Binding an archaeal flagella cluster protein with an antibody Fv

Target, a flagella cluster protein from Archaea (possibly a single domain): MTGFDLRGERHRLKQLTDDGDAKLFENRAGVPCPVCGERFARLFVAERESVSFPENDGSRFCLLRDGASVHLFRH

Starting Fv: VH: QVQLVQSGAEVKKPGASVKVSCKASGYTFTDHVINWMRQAPGQGLEWMGWIKPRSGRTTYADKFQGRVTFTLDTSISTAYMELSRLRSDDTAVYYCARKIKNIPFAGFDKWGQGTLVTVSS VL: DVVMTQSPLSLPVTLGQPASISCRSSQSLVDFMGRNLLHWYLQKPGQSPQLLIYLASRRYWGVPDRFSGSGSGTDFTLKISRVEAEDVGVYYCMQTMYTPWTFGQGTKLEIK

Folding the sequences together gives this model.
């Protein structure tokens, strides 16, 4: 099953920021979520196999893509 | 120890180009995006853009689009910034810096020492 | 472009006293995960900038705990609980929520 086609939808999404390792988009055009079909507000794209999200309260979760799998580690 | 060592000061005439180097050591060069900033004398910092060493992909701030080019020589762990059609208001200290890896949209944790570029007629 | 406004621009402080620097953005810096994409740097005289605080409140490795960052959305504060001679320099905030990334004008901290 093919995933979300960002290149095909790029003209409908506004890129907010890009740091070379990740991109963040705003969905102002109502592109449907490819998973649930509902409208989504923001799209995060990781261009690394792993990213870390330190929370302000010191909690963290990390995402790791391993081929066809996405692992979420809650610390 | 992690270092970013930049090339020496340059004096240029208006209309010329300058190429500043930024040599990385003490870490895996391809793990960190390299950002470029400048600081005019007595002024604040201005972001110019970045280059991703793993792919060569670049982003330039609109103000510099068409005049700045970022390049790499990964064999010597070095990034370059070339600014063309120089004018007197390009006189500044130019910095390279690396982004914190694996934390999206985080800041720059290591900076080069800066390279003064003076553009005078 | 997101405008970052610092206050004060000049901050004379007596050694050992607290200091507080404000940074205000023209747009919210909250990302999709609730993080504030706001970072603080110190540029000591004659040196390149160094990272103090990232993501509004996280101290970078090796930064003394007398430095703390706080704030959310558009209003952010850097505090130094007891100013030391080595803290002299220009403090900059920077946002990474919206390209192009932008810095505040800087706050020059001096010992009076």
């Amino acid at each position: 099953m093919t995933g979300f086609d960002l290149r095909g939808e790029r003209h409908r999404l506004k890129q907010l920021t890009d740091d070379g390792d990740a991109k963040l988009f705003e969905n102002r055009a109502g592109v449907p979520c490819p998973v649930c079909g509902e409208r989504f507000a923001r799209l995060f794209v990781a261009e690394r196999e792993s990213v870390s999200f330190p929370e302000n309260d010191g909690s963290r979760f990390c995402l790791l893509r391993d081929g066809a799998s996405v692992h979420l580690f809650r610390h | 120890q992690v270092q970013l060592v930049q090339s020496g000061a340059e004096v240029k005439k208006p209309g010329a180009s300058v190429k500043v180097s930024c040599k990385a050591s003490g870490y895996t060069f391809t793990d960190h995006v390299i950002n470029w900033m400048r600081q005019a004398p007595g002024q604040g910092l201005e972001w110019m853009g970045w280059i991703k060493p793993r792919s060569g992909r670049t982003t330039y701030a609109d103000k510099f689009q068409g005049r700045v080019t970022f390049t790499l020589d990964t064999s010597i762990s070095t990034a370059y910034m070339e600014l063309s059609r120089l004018r007197s208001d390009d006189t500044a200290v130019y910095y390279c810096a690396r982004k914190i890896k694996n934390i999206p949209f985080a800041g720059f944790d290591k900076w080069g020492q800066g390279t003064l570029v003076t553009v005078s007629s | 472009d997101v405008v970052m406004t610092q206050s004060p621009l000049s901050l004379p402080v007596t050694l050992g006293q607290p200091a507080s620097i404000s940074c205000r953005s023209s747009q919210s810096l909250v990302d999709f995960m609730g993080r504030n994409l706001l970072h603080w740097y110190l540029q000591k005289p004659g040196q390149s900038p160094q990272l103090l605080i990232y993501l509004a409140s996280r101290r970078y490795w090796g930064v003394p705990d007398r430095f703390s960052g706080s704030g959310s959305g558009t209003d952010f504060t850097l505090k130094i609980s007891r100013v030391e001679a080595e803290d002299v320099g220009v403090y900059y905030c920077m946002q990474t929520m919206y390209t192009p990334w932008t810095f505040g004008q800087g706050t020059k901290l001096e010992i009076k």

The site includes an acidic turn (Asp18 to Asp21), hydrophobic strand residues (Leu16, Leu24, Phe44) and a long loop running from Glu47 through Phe53 and Pro54 to Asp57. CDR-H2 faces the turn, CDR-H3 reaches across the middle, CDR-L3 lies along Leu16 and Thr17, and CDR-L1 and CDR-L2 meet the long loop.

Binder residues are marked VH or VL, and unmarked residues are the target's. Numbering is sequential along each chain. All structures and binding outcomes here are computed predictions, not measurements. Each variant is compared with its parent, the best design so far.

1. The VH Lys52 to Arg variant, in CDR-H2, keeps about the same predicted affinity. Either side chain forms a salt bridge with Asp21 and hydrogen bonds to the Gly20 and Glu47 backbones, which may explain the tie. VH Lys99 loses its bridge to Asp21. The starting design remains the parent.

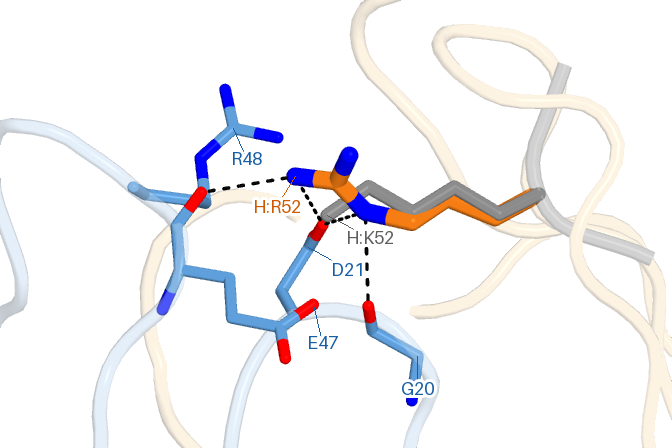
VH Lys52 (gray) to Arg (orange), with target residues Gly20, Asp21, Glu47 and Arg48 in blue. Here and below, any dashes link polar atoms that lie close in one sampled model; only those that persist from model to model count as bonds in the text.

2. For VH Lys101 to Met (CDR-H3) with VL Arg35 to Thr (CDR-L1), the predicted verdict is beneficial. Methionine packs against Arg48, which lysine only grazed, plausibly because a neutral chain avoids repulsion. Threonine trades contact with Phe53 for Glu55, and VL Arg58 gains a salt bridge to Glu55. Neither swap can be credited alone, and both carry forward.

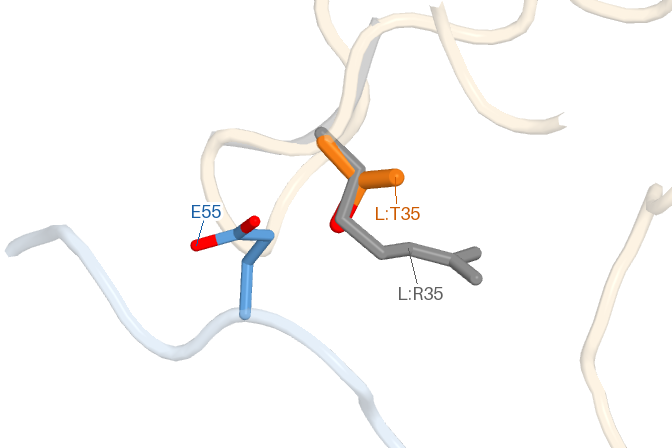
VL Arg35 to Thr beside Glu55, with the old binder laid onto the new pose.

3. VL Phe32 to Tyr with VL Gly34 to Arg, both in CDR-L1, versus the parent: predicted binding favors the parent. Tyrosine keeps Leu24, Phe44 and Phe53 but stops packing against Arg42, Leu72 and Arg74. The new arginine pairs with Asp57 yet sits near Arg74. Lost packing or repulsion could outweigh that salt bridge.

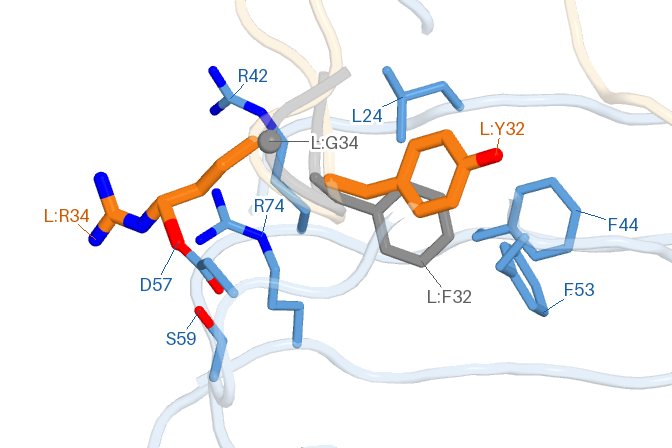
VL Phe32 to Tyr and VL Gly34 to Arg, among Leu24, Phe44, Phe53, Asp57 and Arg74.

4. The variant with VL Met97 to Gln and VL Tyr98 to Gln, in CDR-L3, loses predicted affinity. Packing against Leu24 and Leu16 fades, and neighboring backbone hydrogen bonds to Leu16 and Thr17 disappear. Polar amides probably cover these leucines poorly, loosening the loop.

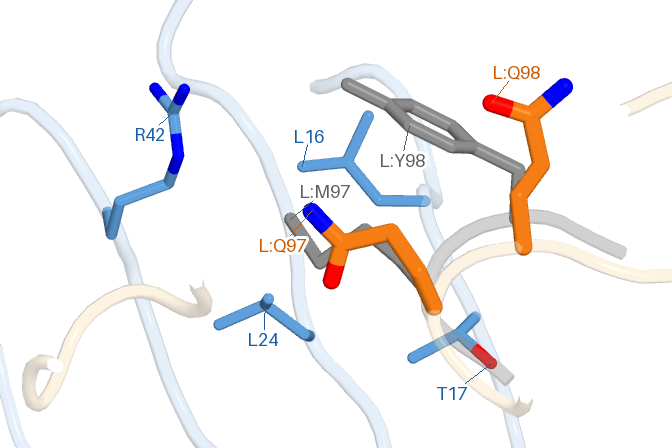
VL Met97 to Gln and VL Tyr98 to Gln, near Leu16, Thr17 and Leu24.

5. VH Pro104 to Ile (CDR-H3) with VL Gly34 to Glu is predicted to be strongly detrimental. Isoleucine keeps proline's contacts with Phe44, Val51 and Phe53 and adds others, so its packing does not explain the drop. Elsewhere, VH Ile103 leaves Pro54 and VH Lys52 loses Asp21. Proline may shape the loop, or the glutamate, which only brushes Asn56, may be unwelcome near acidic Asp57.

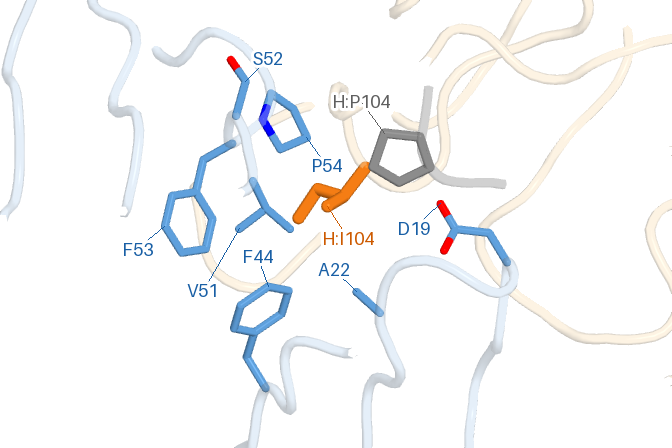
VH Pro104 to Ile, with Ala22, Phe44, Val51, Phe53 and Pro54.

6. VL Gly34 to Lys with VL Trp101 to Ser (CDR-L3) versus the parent: the predicted advantage goes to the parent. Lysine reaches Asp57, though VL Met33 loses its backbone hydrogen bond there. Serine gives up tryptophan's hydrogen bond to Thr17 and its packing against Asp19, presumably being too short. Either swap could be responsible.

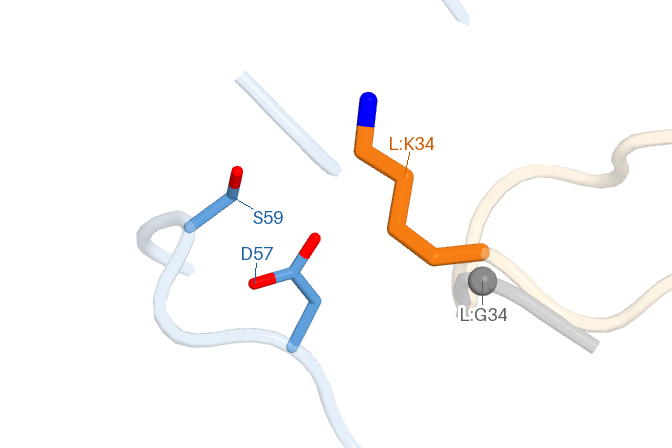
VL Gly34 to Lys, near Asp57 and Ser59.

7. The VL Phe32 to Leu variant gains predicted affinity. Leucine retains Leu24, Phe44 and Arg74 while giving up Arg42, Phe53 and Leu72. The contacts alone do not explain the gain, though a smaller hydrophobic side chain may fit with less strain. This becomes the parent.

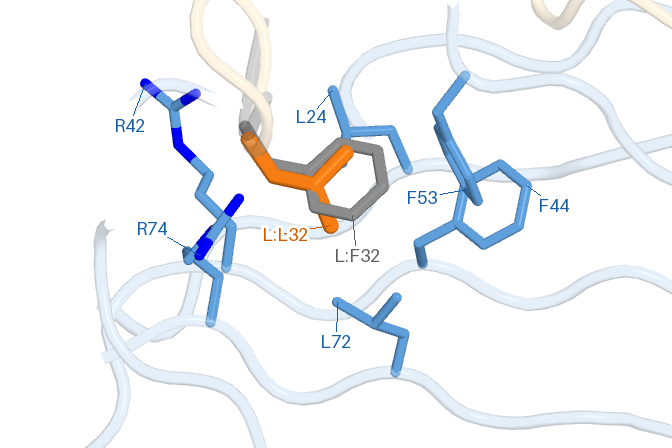
VL Phe32 to Leu, among Leu24, Arg42, Phe44, Phe53, Leu72 and Arg74.

8. For VH Asp31 to Glu (CDR-H1) with VL Arg58 to Asn (CDR-L2), the computed verdict is detrimental. The first position loses its backbone hydrogen bond to Arg48, and the second its packing and hydrogen bond at Pro54, perhaps because asparagine lacks the reach. VH Ile103 also leaves Pro54.

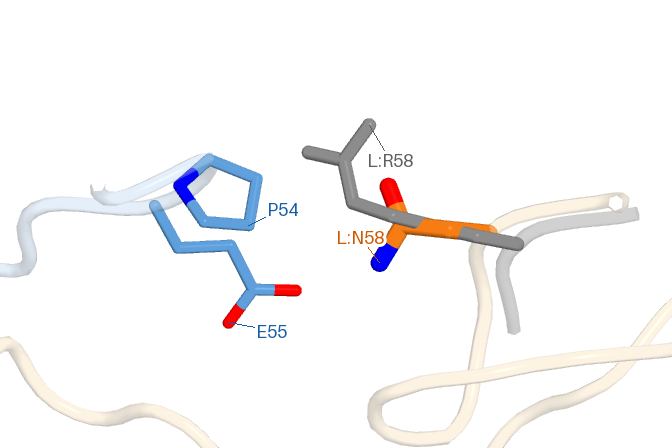
VL Arg58 to Asn, beside Pro54 and Glu55.

9. VH His32 to Ile (CDR-H1) with VH Arg57 to Ser (CDR-H2) versus the parent: a predicted tie. VH position 32 has no stable contact either way. Serine drops arginine's salt bridge to Asp18 and hydrogen bond to Gly20, but also removes a positive charge near Lys23, which may compensate. Neither swap is kept.

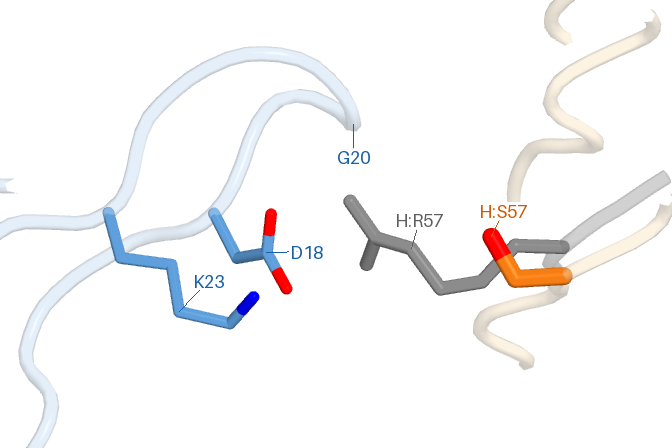
VH Arg57 to Ser, with Asp18, Gly20 and Lys23.

10. The VH Asn102 to Gly variant, in CDR-H3, is expected to keep its affinity. The hydrogen bond to Arg48 goes, while backbone pairing with Ser52, which needs no side chain, survives. The amide thus seems dispensable, and the parent stays.

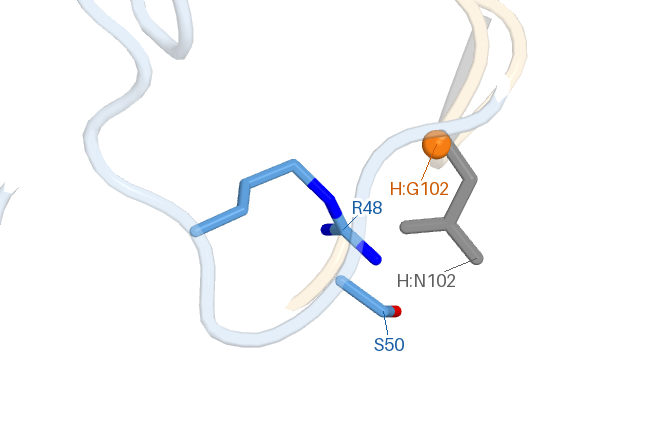
VH Asn102 to Gly, near Arg48 and Ser50.

11. VL Leu32 to Phe with VL Trp101 to Arg is modelled as detrimental. Phenylalanine recovers its broader contacts, while arginine keeps the hydrogen bond to Thr17 but loses the packing against Asp19. Undoing variant 7 could account for the loss, so arginine's own effect is uncertain.

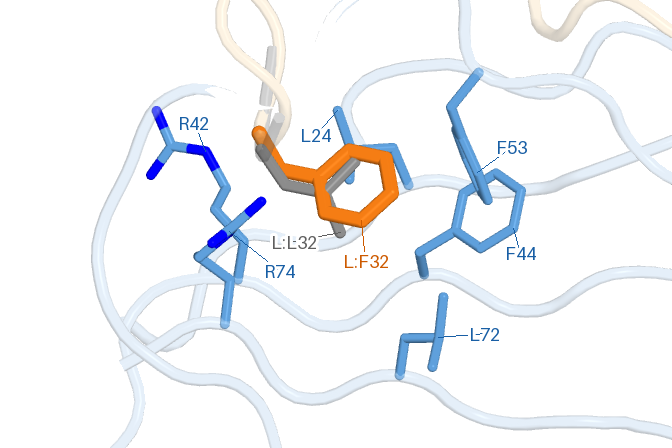
VL Leu32 to Phe, among Leu24, Arg42, Phe44, Phe53, Leu72 and Arg74.

12. VL Met33 to Phe (CDR-L1) versus the parent: predicted binding is about level. The ring adds Ser59, Phe61 and Leu72 to methionine's contacts and preserves the backbone bond to Asp57. VL Leu32 slips off Leu24, possibly offsetting that. The parent is unchanged.

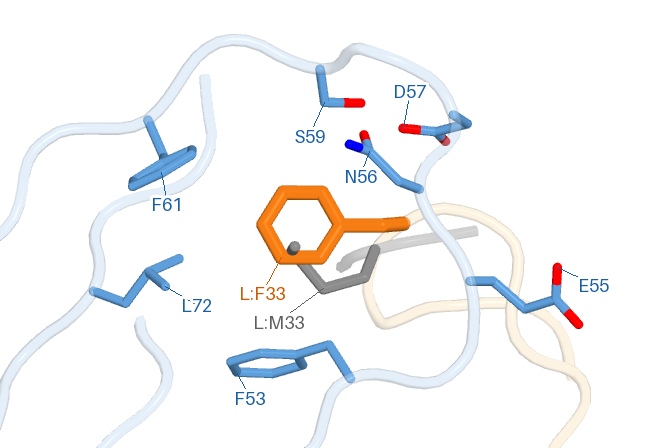
VL Met33 to Phe, with Phe53, Asp57, Ser59, Phe61 and Leu72.

13. The variant with VL Leu32 to Phe and VL Tyr98 to Phe loses predicted affinity. Either ring at VL position 98 rests against Leu16, so removing the hydroxyl changes no contact. The restored VL Phe32 again touches Arg42, Phe53 and Leu72 and, given variant 7, is the likelier cause.

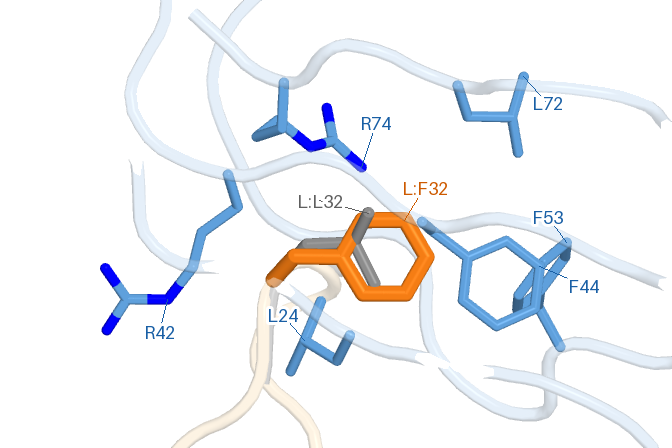
VL Leu32 to Phe, facing Leu24, Arg42, Phe44, Phe53, Leu72 and Arg74.

14. For VH Arg54 to Lys, in CDR-H2, the predicted verdict is inconsequential. Neither residue makes a lasting target contact here and the charge is conserved, so there is probably little to change. The swap is not kept.

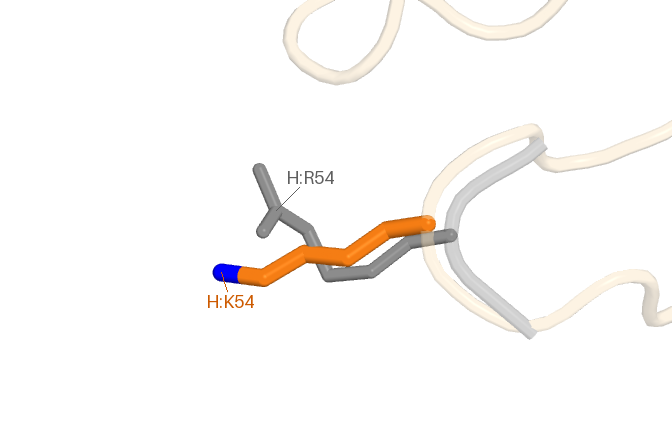
VH Arg54 to Lys, with no target residue near enough to draw.

15. VH Arg57 to Glu with VH Phe105 to Arg (CDR-H3) versus the parent: a large predicted advantage to the parent. The variant cannot be placed reliably, so its contacts are unknown. In the parent, the phenylalanine lies among Thr17, Asp19, Ala22, Lys23, Leu24 and Phe44, where burying a charge would probably be costly. Glutamate may also repel Asp18, formerly a salt-bridge partner.

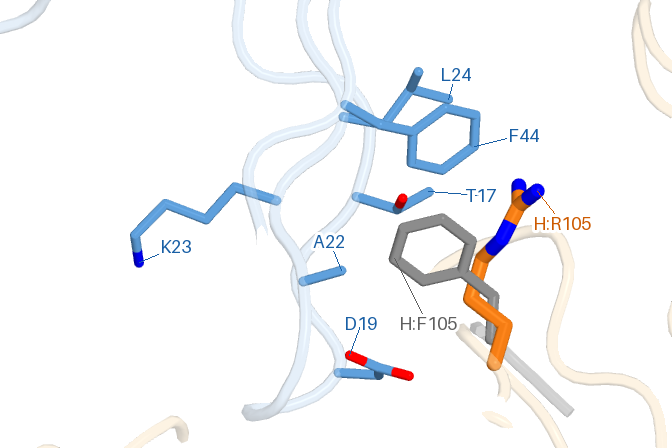
VH Phe105 to Arg, with Thr17, Asp19, Ala22, Lys23, Leu24 and Phe44.

16. The variant with VH Phe105 to His and VL Arg58 to Tyr loses modelled affinity. Histidine adds a hydrogen bond to the Ala22 backbone but loses Lys23, Leu24 and Phe44, suggesting that a smaller, polar ring covers this patch poorly. Tyrosine still touches Pro54 but hydrogen bonds to Glu55 instead, and VH Ile103 leaves Pro54. The two swaps' effects cannot be separated.

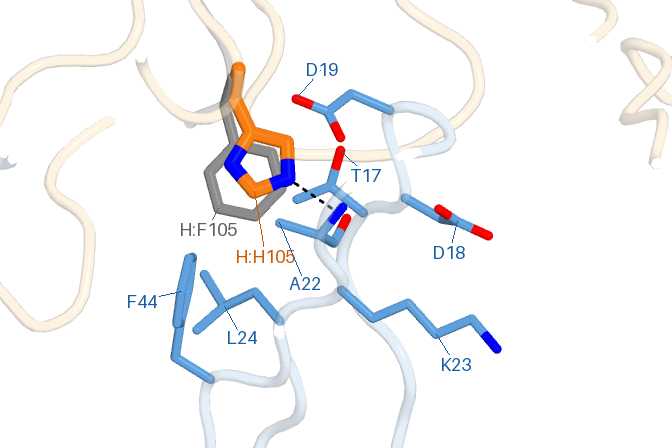
VH Phe105 to His, among Thr17, Asp19, Ala22, Leu24 and Phe44.

17. VH Lys52 to Arg with VL Met33 to Phe is predicted to be beneficial. Arginine keeps Gly20 and Asp21 and adds a hydrogen bond to the Glu47 backbone that this parent lacks. Phenylalanine extends the packing to Ser59 and Phe61. Each tied alone, the arginine on an earlier parent, so small gains may be adding up. Both are kept.

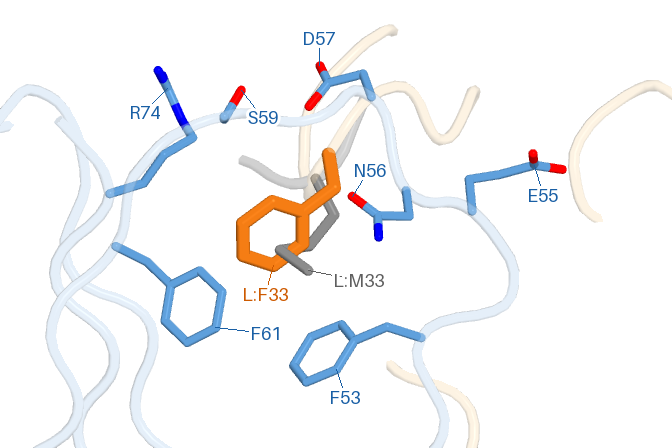
VL Met33 to Phe, with Phe53, Asn56, Asp57, Ser59, Phe61 and Arg74.

Variant 17 is the best overall, with predicted binding far better than the start's. It carries VH Lys52 to Arg, VH Lys101 to Met, VL Phe32 to Leu, VL Met33 to Phe and VL Arg35 to Thr.

Final Fv: VH: QVQLVQSGAEVKKPGASVKVSCKASGYTFTDHVINWMRQAPGQGLEWMGWIRPRSGRTTYADKFQGRVTFTLDTSISTAYMELSRLRSDDTAVYYCARKIMNIPFAGFDKWGQGTLVTVSS VL: DVVMTQSPLSLPVTLGQPASISCRSSQSLVDLFGTNLLHWYLQKPGQSPQLLIYLASRRYWGVPDRFSGSGSGTDFTLKISRVEAEDVGVYYCMQTMYTPWTFGQGTKLEIK

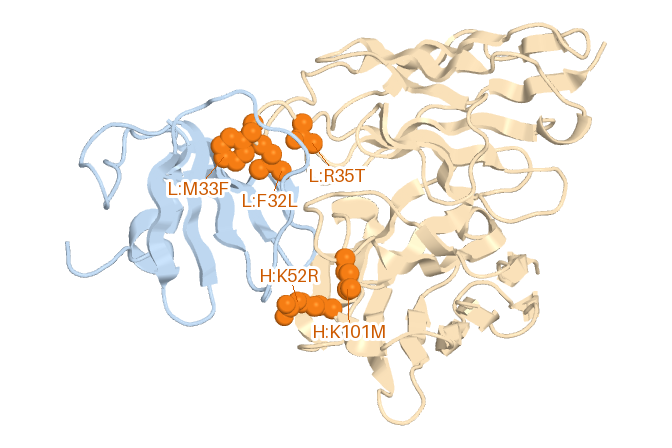
The final complex, with the target pale blue, the binder pale orange and side chains that differ from the start as orange spheres.

Against this target, the predictions favor a hydrophobic center: VH Phe105 over Leu24 and Phe44, VH Pro104 against Phe44 and Val51, and leucine rather than an aromatic ring at VL position 32. VL Phe33 reaches Phe53 and Phe61 and is favored in combination with VH Arg52. At the acidic turn, the preferred design offers positive charges (VH Arg52 and VH Lys99) and tryptophans that both pack and hydrogen bond (VH Trp50 and VL Trp101). Around the edge, it has VL Met97 and VL Tyr98 covering leucines, a long VL Arg58 reaching Pro54 and Glu55, and the neutral pair VH Met101 and VL Thr35.

The predictions argue against polar or charged replacements at VH 105, VL 97 and VL 98, against losing VH Pro104, and against charged residues in place of VL Gly34, although all these warnings rest on paired swaps. VH positions 32, 54 and 102 tolerate the swaps tried. Extra contacts alone are a poor guide to better predicted binding.